Nanobody variants against a PadR domain protein

The target was the Transcription regulator PadR N-terminal domain-containing protein from the Terrabacteria group.

Target sequence: MTLPNPLEEVSGGLPRSFLRSCLLLLIAEKPSYGYDLQEGLNALGMVNADPGGLYRTLRSMEHDGLVASVWDSSEVGPPRRVYSLTEDGMDWLHAWAGAHAETRRILGSFLERYADVDASKPL

Starting nanobody, numbered sequentially along the chain: QLQLVESGGGLVQAGGSMRLSCAASGTDDLVSIGWHRQAPGKQRELVAKILFSYEKYDDSVKGRFTISRDNTKNTVYLQMNSLKVEDTAVYYCAAKVLGGGARYYWGQGTQVTVSS

All structures and effects described here were computed, and none was measured in an experiment.

The first mutant applied p.Val31Ile + p.Phe52Asp to the starting nanobody, which served as the baseline. Val31 in CDR1 had rested against target Trp92, and Phe52 in CDR2 had covered target Trp92, Ala95, Trp96 and Ala99. Predicted affinity was far lower, and no reliable binding pose emerged. A short, charged side chain probably suited that nonpolar patch poorly, although the two edits were not separated.

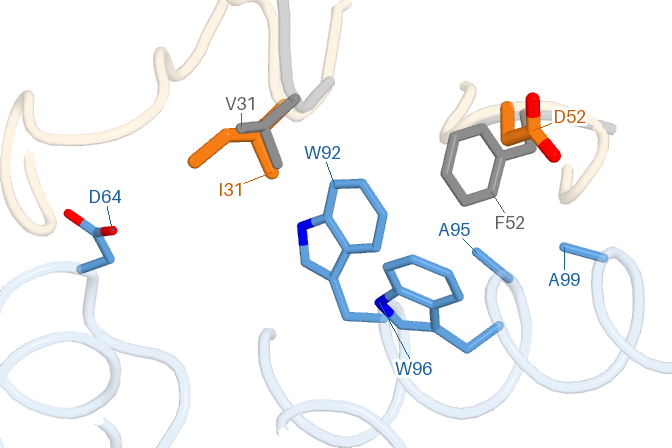
The site of p.Val31Ile + p.Phe52Asp, with old side chains in gray, new ones in orange and target residues, including Trp92, Ala95, Trp96 and Ala99, in blue. Each close-up shows one of several predicted models, with close polar atoms joined by dashes; the text goes by what most predictions agree on, which may be fewer bonds.

The edit p.Val31Tyr put a large aromatic ring in place of the valine touching target Trp92. Predicted binding was essentially unchanged, and the baseline stayed. The tyrosine met the same tryptophan and found no further partner for its extra bulk.

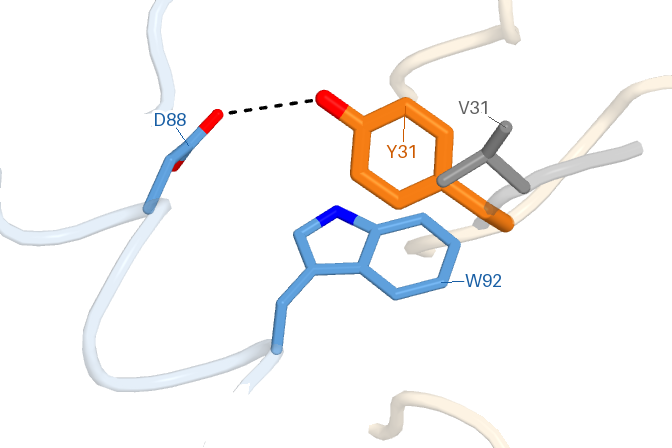
The edit p.Val31Tyr beside target Asp88 and Trp92.

In p.Leu51Phe + p.Tyr54Asn, both edits fell in CDR2. Leu51 had lain against target Asp91 and Trp92, while Tyr54 had hydrogen-bonded to target Asp91 and leaned on it, His94 and Ala95. The mutant underperformed badly in silico and could not be placed on the target with confidence. Crowding at position 51, loss of the ring at 54, or both could have spoiled the fit against this helix.

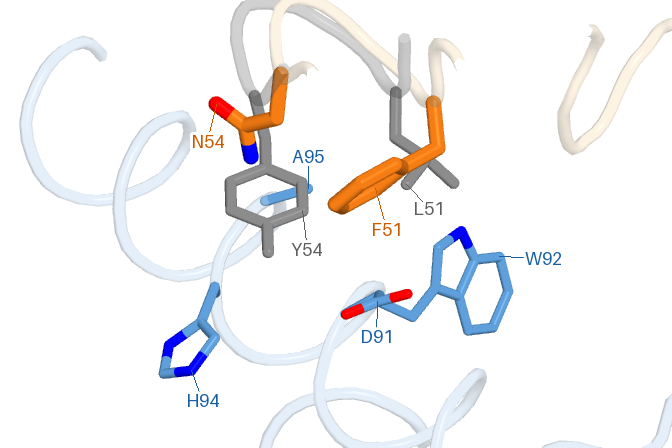
The edits p.Leu51Phe + p.Tyr54Asn with target Asp91, Trp92, His94 and Ala95.

With p.Val31Thr, the valine on target Trp92 became a residue of similar shape bearing a hydroxyl. Predicted affinity stayed about level, so the baseline was retained. Threonine preserved the tryptophan contact. Binder Phe52 lost its hold on target Trp96 and Ala99, which suggested that those contacts contributed little.

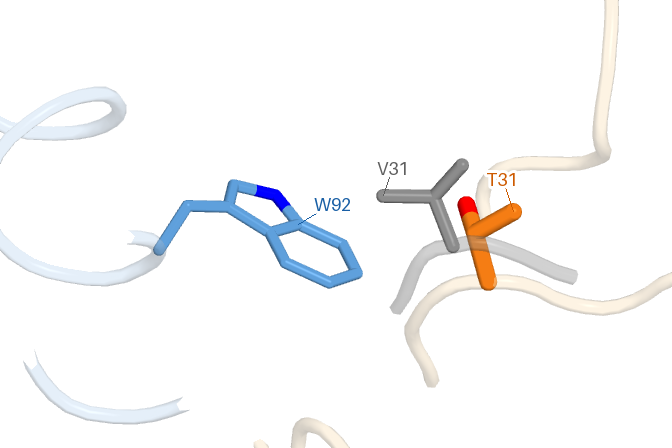
The edit p.Val31Thr next to target Trp92.

The mutant p.Tyr54Asn + p.Gly99Thr replaced the tyrosine lying on target Asp91, His94 and Ala95, along with a CDR3 glycine that grazed target His63 and Asp64. Predicted binding was sharply reduced, with no dependable pose. Both mutants containing Asn54 had now fared poorly, casting suspicion on loss of the ring, though each carried a second edit.

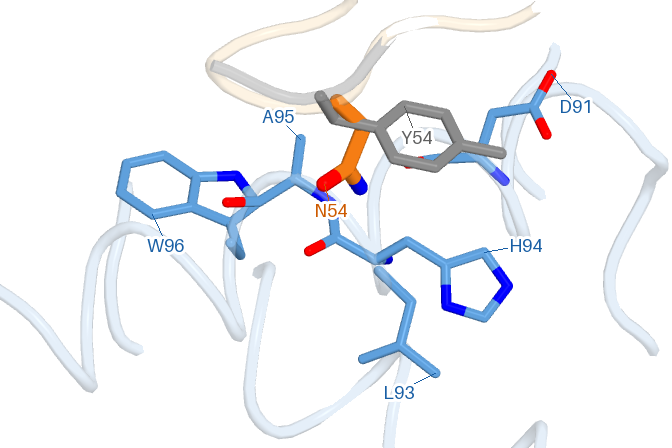
The edit p.Tyr54Asn, overlaid on the baseline pose, with target residues including Asp91, His94 and Ala95.

Two CDR3 residues changed in p.Lys96Arg + p.Gly101Tyr. Binder Lys96 had formed a salt bridge with target Asp88, and Gly101 had lightly brushed target His63 and Asp64. The pair was predicted to diminish binding greatly, and the bound arrangement was uncertain. Arginine preserved the positive charge, so its broader tip or the replacement of a flexible glycine by a ring may have been responsible.

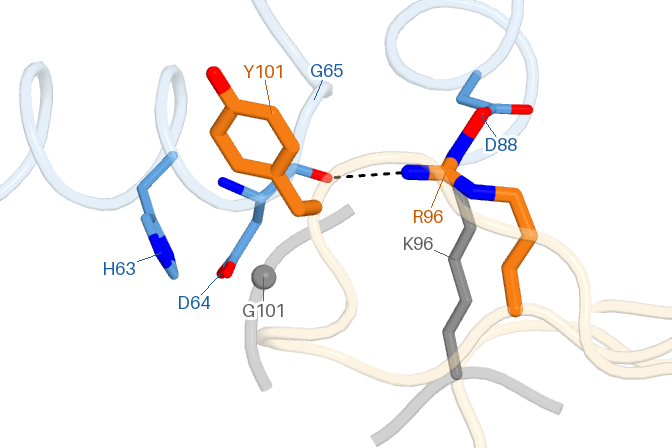
The edits p.Lys96Arg + p.Gly101Tyr with target His63, Asp64, Gly65 and Asp88.

The mutant p.Val31Thr + p.Phe52Leu altered the valine on target Trp92 and the phenylalanine spanning target Trp92, Ala95, Trp96 and Ala99. It outperformed the starting design in silico and became the baseline. Thr31 touched target Trp92, Leu52 reached only target Trp92 and Ala95, and binder Tyr54 lost its hydrogen bond to target Asp91. Since p.Val31Thr alone had been neutral, the gain probably came from leucine, by itself or together with threonine. It may have fitted the helix more comfortably, but the contacts alone did not explain the improvement.

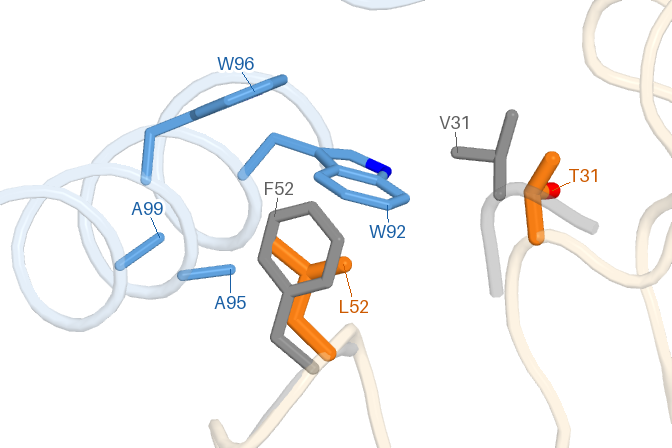
The edits p.Val31Thr + p.Phe52Leu with target Trp92, Ala95, Trp96 and Ala99.

Next, p.Tyr54Ser shortened the CDR2 side chain that still lay across target Asp91, His94 and Ala95. Predicted affinity was much lower, and no trustworthy pose was found. This single edit isolated the importance of Tyr54. Its hydrogen bond was already absent from the baseline, so the broad packing surface of the ring was probably what mattered.

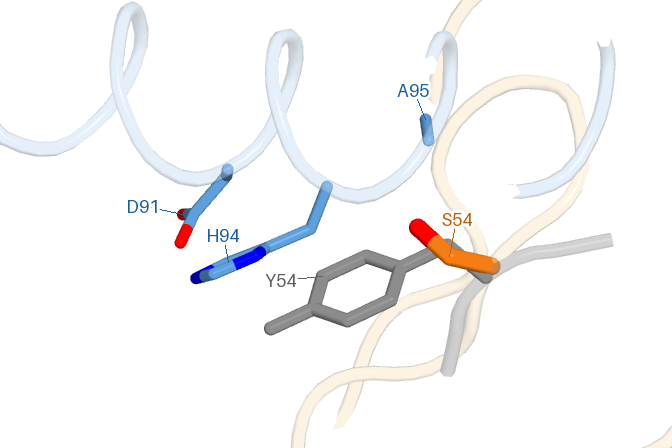
The edit p.Tyr54Ser, superimposed on the baseline pose, with target Asp91, His94 and Ala95.

The edits p.Leu51Asn + p.Gly101Asp replaced the leucine against target Asp91 and Trp92 and the glycine skimming target His63 and Asp64. In silico, the mutant underperformed by a wide margin and lacked a convincing pose. Asparagine may have weakened nonpolar packing, and the new aspartate may have been repelled by target Asp64. Neither effect was tested alone.

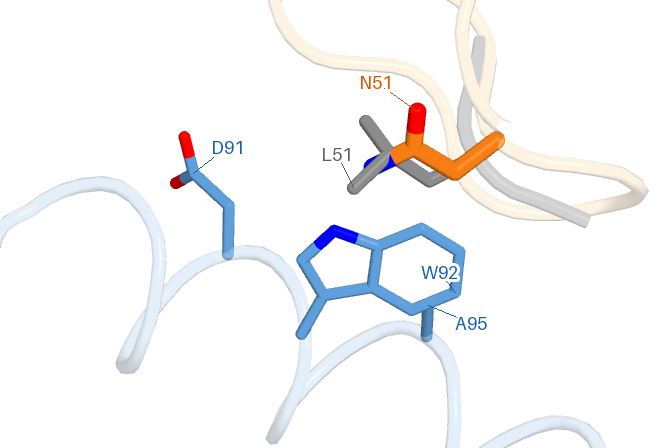
The edit p.Leu51Asn, laid onto the baseline pose, with target Asp91, Trp92 and Ala95.

In p.Glu55Ile + p.Leu98Ala, neither the CDR2 glutamate nor the CDR3 leucine had been in steady contact with the target. Predicted binding was about the same, and the edits were not kept. The replacements made no lasting contact either, consistent with side chains that contributed little in this pose.

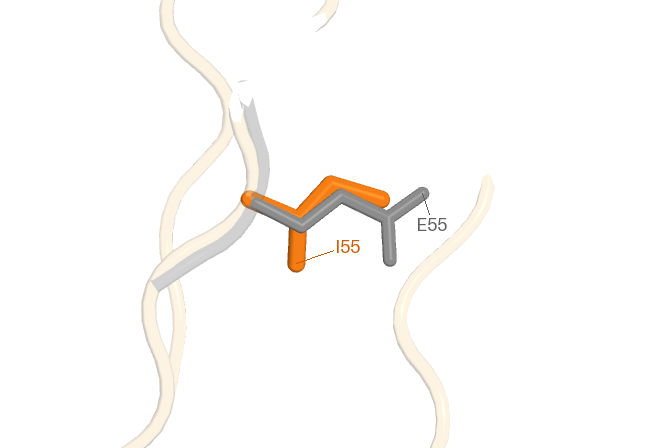
The edit p.Glu55Ile, with no target residue near enough to be drawn.

The mutant p.Ser53Gly + p.Glu55Pro changed two CDR2 residues that had no persistent target partner. Predicted binding was severely reduced, and the nanobody could not be positioned reliably. Lost contacts could not account for this. Glycine loosens a backbone and proline restricts it, so these edits on either side of binder Tyr54 may have distorted the loop that presented its ring.

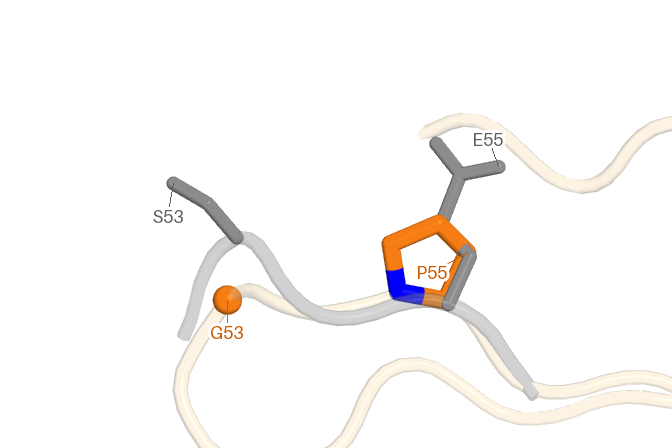
The edits p.Ser53Gly + p.Glu55Pro, overlaid on the baseline pose, with no target residue close enough to show.

The edit p.Leu30Asp introduced a negative charge in CDR1, where the leucine had made no stable target contact. Predicted affinity was far higher, and this mutant became the baseline. Asp30 formed a salt bridge with target Arg20. Elsewhere, binder Leu51 gained contact with target Ala95, and binder Leu98 settled against target Asp64 and Leu66. The charge pair probably supplied an extra anchor that helped the other loops to seat.

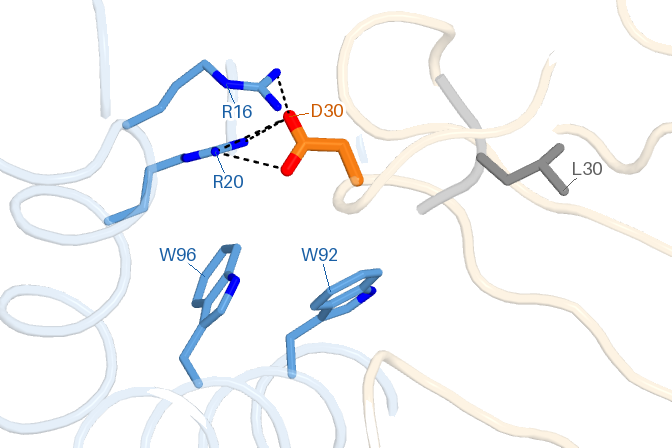
The edit p.Leu30Asp, with the previous binder laid onto the new pose, near target Arg16, Arg20, Trp92 and Trp96.

With p.Leu52Met, a longer, more flexible side chain replaced a CDR2 leucine that now packed only against target Ala95. The mutant performed on a par with the baseline in silico and was not adopted. Methionine reached target Trp96 as well as Ala95, again suggesting that covering more of this patch brought little benefit.

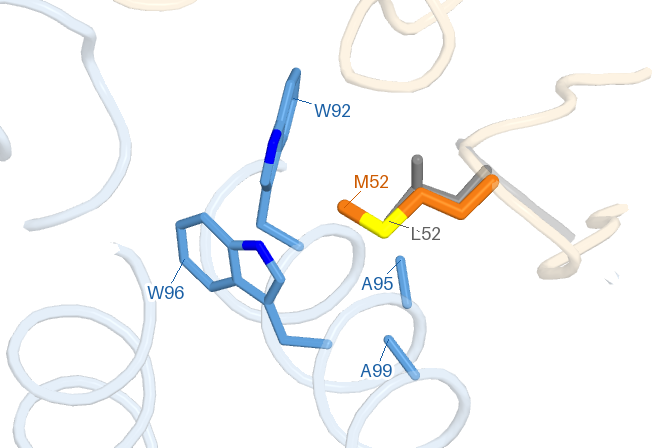
The edit p.Leu52Met with target Trp92, Ala95, Trp96 and Ala99.

The edit p.Asp30Ile exchanged the aspartate paired with target Arg20 for a branched nonpolar residue. Predicted affinity was lower, so Asp30 stayed. The pose shifted, and Ile30 only grazed target Met1. Binder Thr31 regained contact with target Trp92, but binder Leu51 lost target Ala95 and binder Leu98 lost target Asp64 and Leu66. The contacts that had arrived with the salt bridge thus left with it, supporting its proposed role as an anchor.

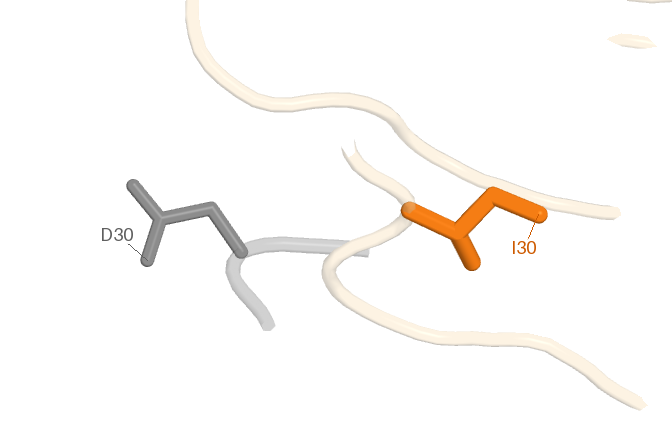
The edit p.Asp30Ile, with the previous binder laid onto the new pose and no target residue near enough to be drawn.

The mutant p.Val97Leu + p.Gly99Glu altered CDR3, where Val97 had brushed target Asp64 and the Gly99 backbone had hydrogen-bonded to it. These edits were predicted to diminish binding and were dropped. Leu97 had no steady partner, Glu99 made only glancing contact with target Arg20 and Asp64, and binder Leu98 no longer rested on that aspartate. Loss of the hydrogen bond and repulsion between acids were plausible causes, although the edit at position 97 could also have contributed.

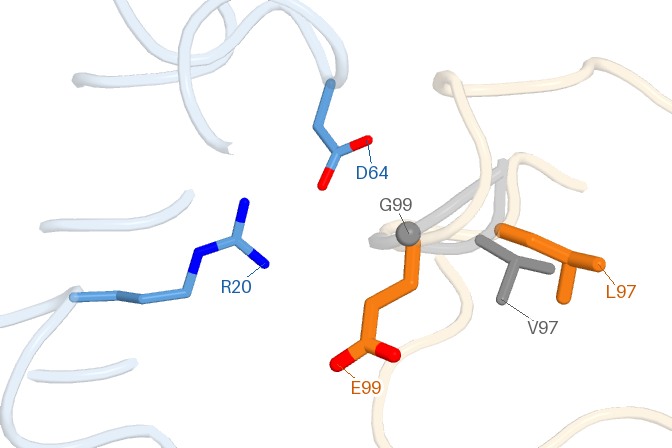
The edits p.Val97Leu + p.Gly99Glu with target Arg20 and Asp64.

In p.Leu52Arg, the leucine on target Ala95 gave way to a long, positively charged residue. Predicted binding was effectively unchanged, and leucine remained. Arginine lay along target Ala95, Trp96 and Ala99, probably using its hydrocarbon stem much as a nonpolar residue would. Position 52 could therefore accept a charge, at least a positive one on a long side chain.

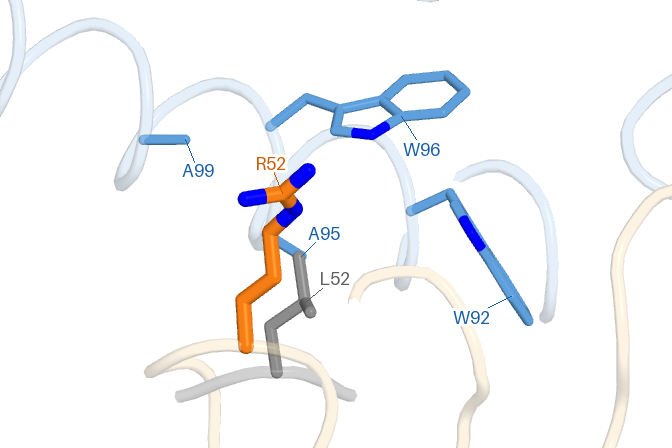
The edit p.Leu52Arg with target Trp92, Ala95, Trp96 and Ala99.

The edit p.Asp29Ser removed a CDR1 charge that had no consistent target partner. Predicted affinity hardly moved, and the baseline stood. Serine made only a faint contact with target Trp92. The contrast with position 30 suggested that the placement of an acid mattered more than the overall charge of the loop.

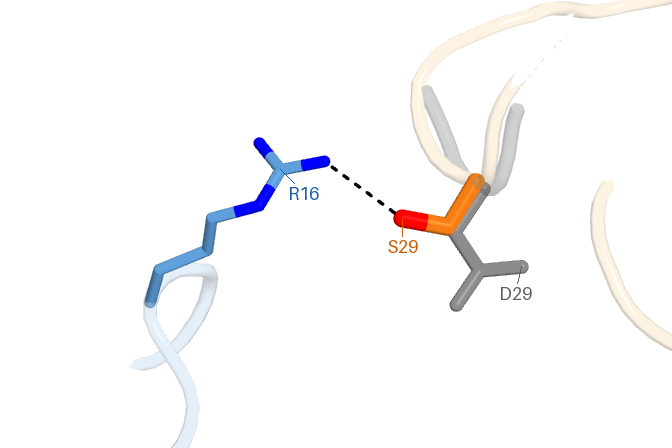
The edit p.Asp29Ser near target Arg16.

The best design overall carried p.Leu30Asp + p.Val31Thr + p.Phe52Leu. Its predicted affinity was far higher than that of the starting nanobody, and its interface was modelled with moderate confidence.

Final sequence: QLQLVESGGGLVQAGGSMRLSCAASGTDDDTSIGWHRQAPGKQRELVAKILLSYEKYDDSVKGRFTISRDNTKNTVYLQMNSLKVEDTAVYYCAAKVLGGGARYYWGQGTQVTVSS

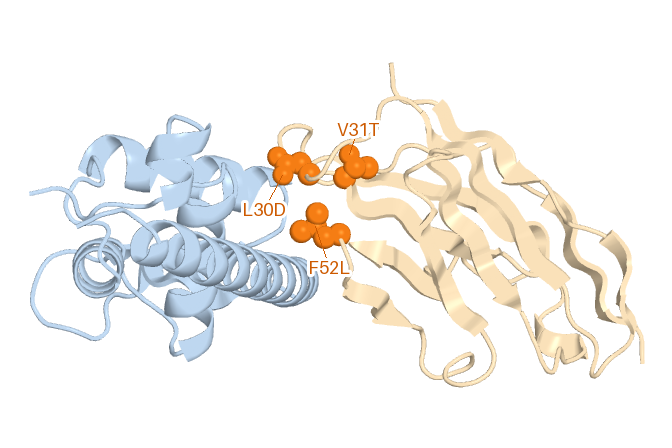
The whole final complex, with the target in pale blue, the binder in pale orange and the side chains that differ from the start as orange spheres.

The predictions favored a binder that combined close packing on the helix around target Trp92 with well-placed charge pairs. In the final model, binder Ser32, Leu51, Leu52 and Tyr54 covered that helix. Binder Lys49, Lys56 and Lys96 formed salt bridges with its acidic residues Glu87, Asp88 and Asp91, although none of these lysines was edited alone. In CDR3, Leu98 touched target Asp64, Leu66, Trp92 and Trp96, the backbones of Gly99 and Gly101 hydrogen-bonded to target Asp64, and that of Ala102 to target His63.

The clearest preferences were for aspartate at binder position 30, facing target Arg20, and for keeping the tyrosine ring at 54. At 52, leucine alongside Thr31 was favored over phenylalanine, with methionine and arginine about as good as leucine. Position 31 accepted valine, threonine or tyrosine. The predictions disfavored a nonpolar residue at 30 and a small polar one at 54. On the weaker evidence of paired edits, they also argued against aspartate at 52, replacing Leu51 or Lys96, putting larger or acidic residues in place of Gly99 and Gly101, and flanking Tyr54 with glycine and proline.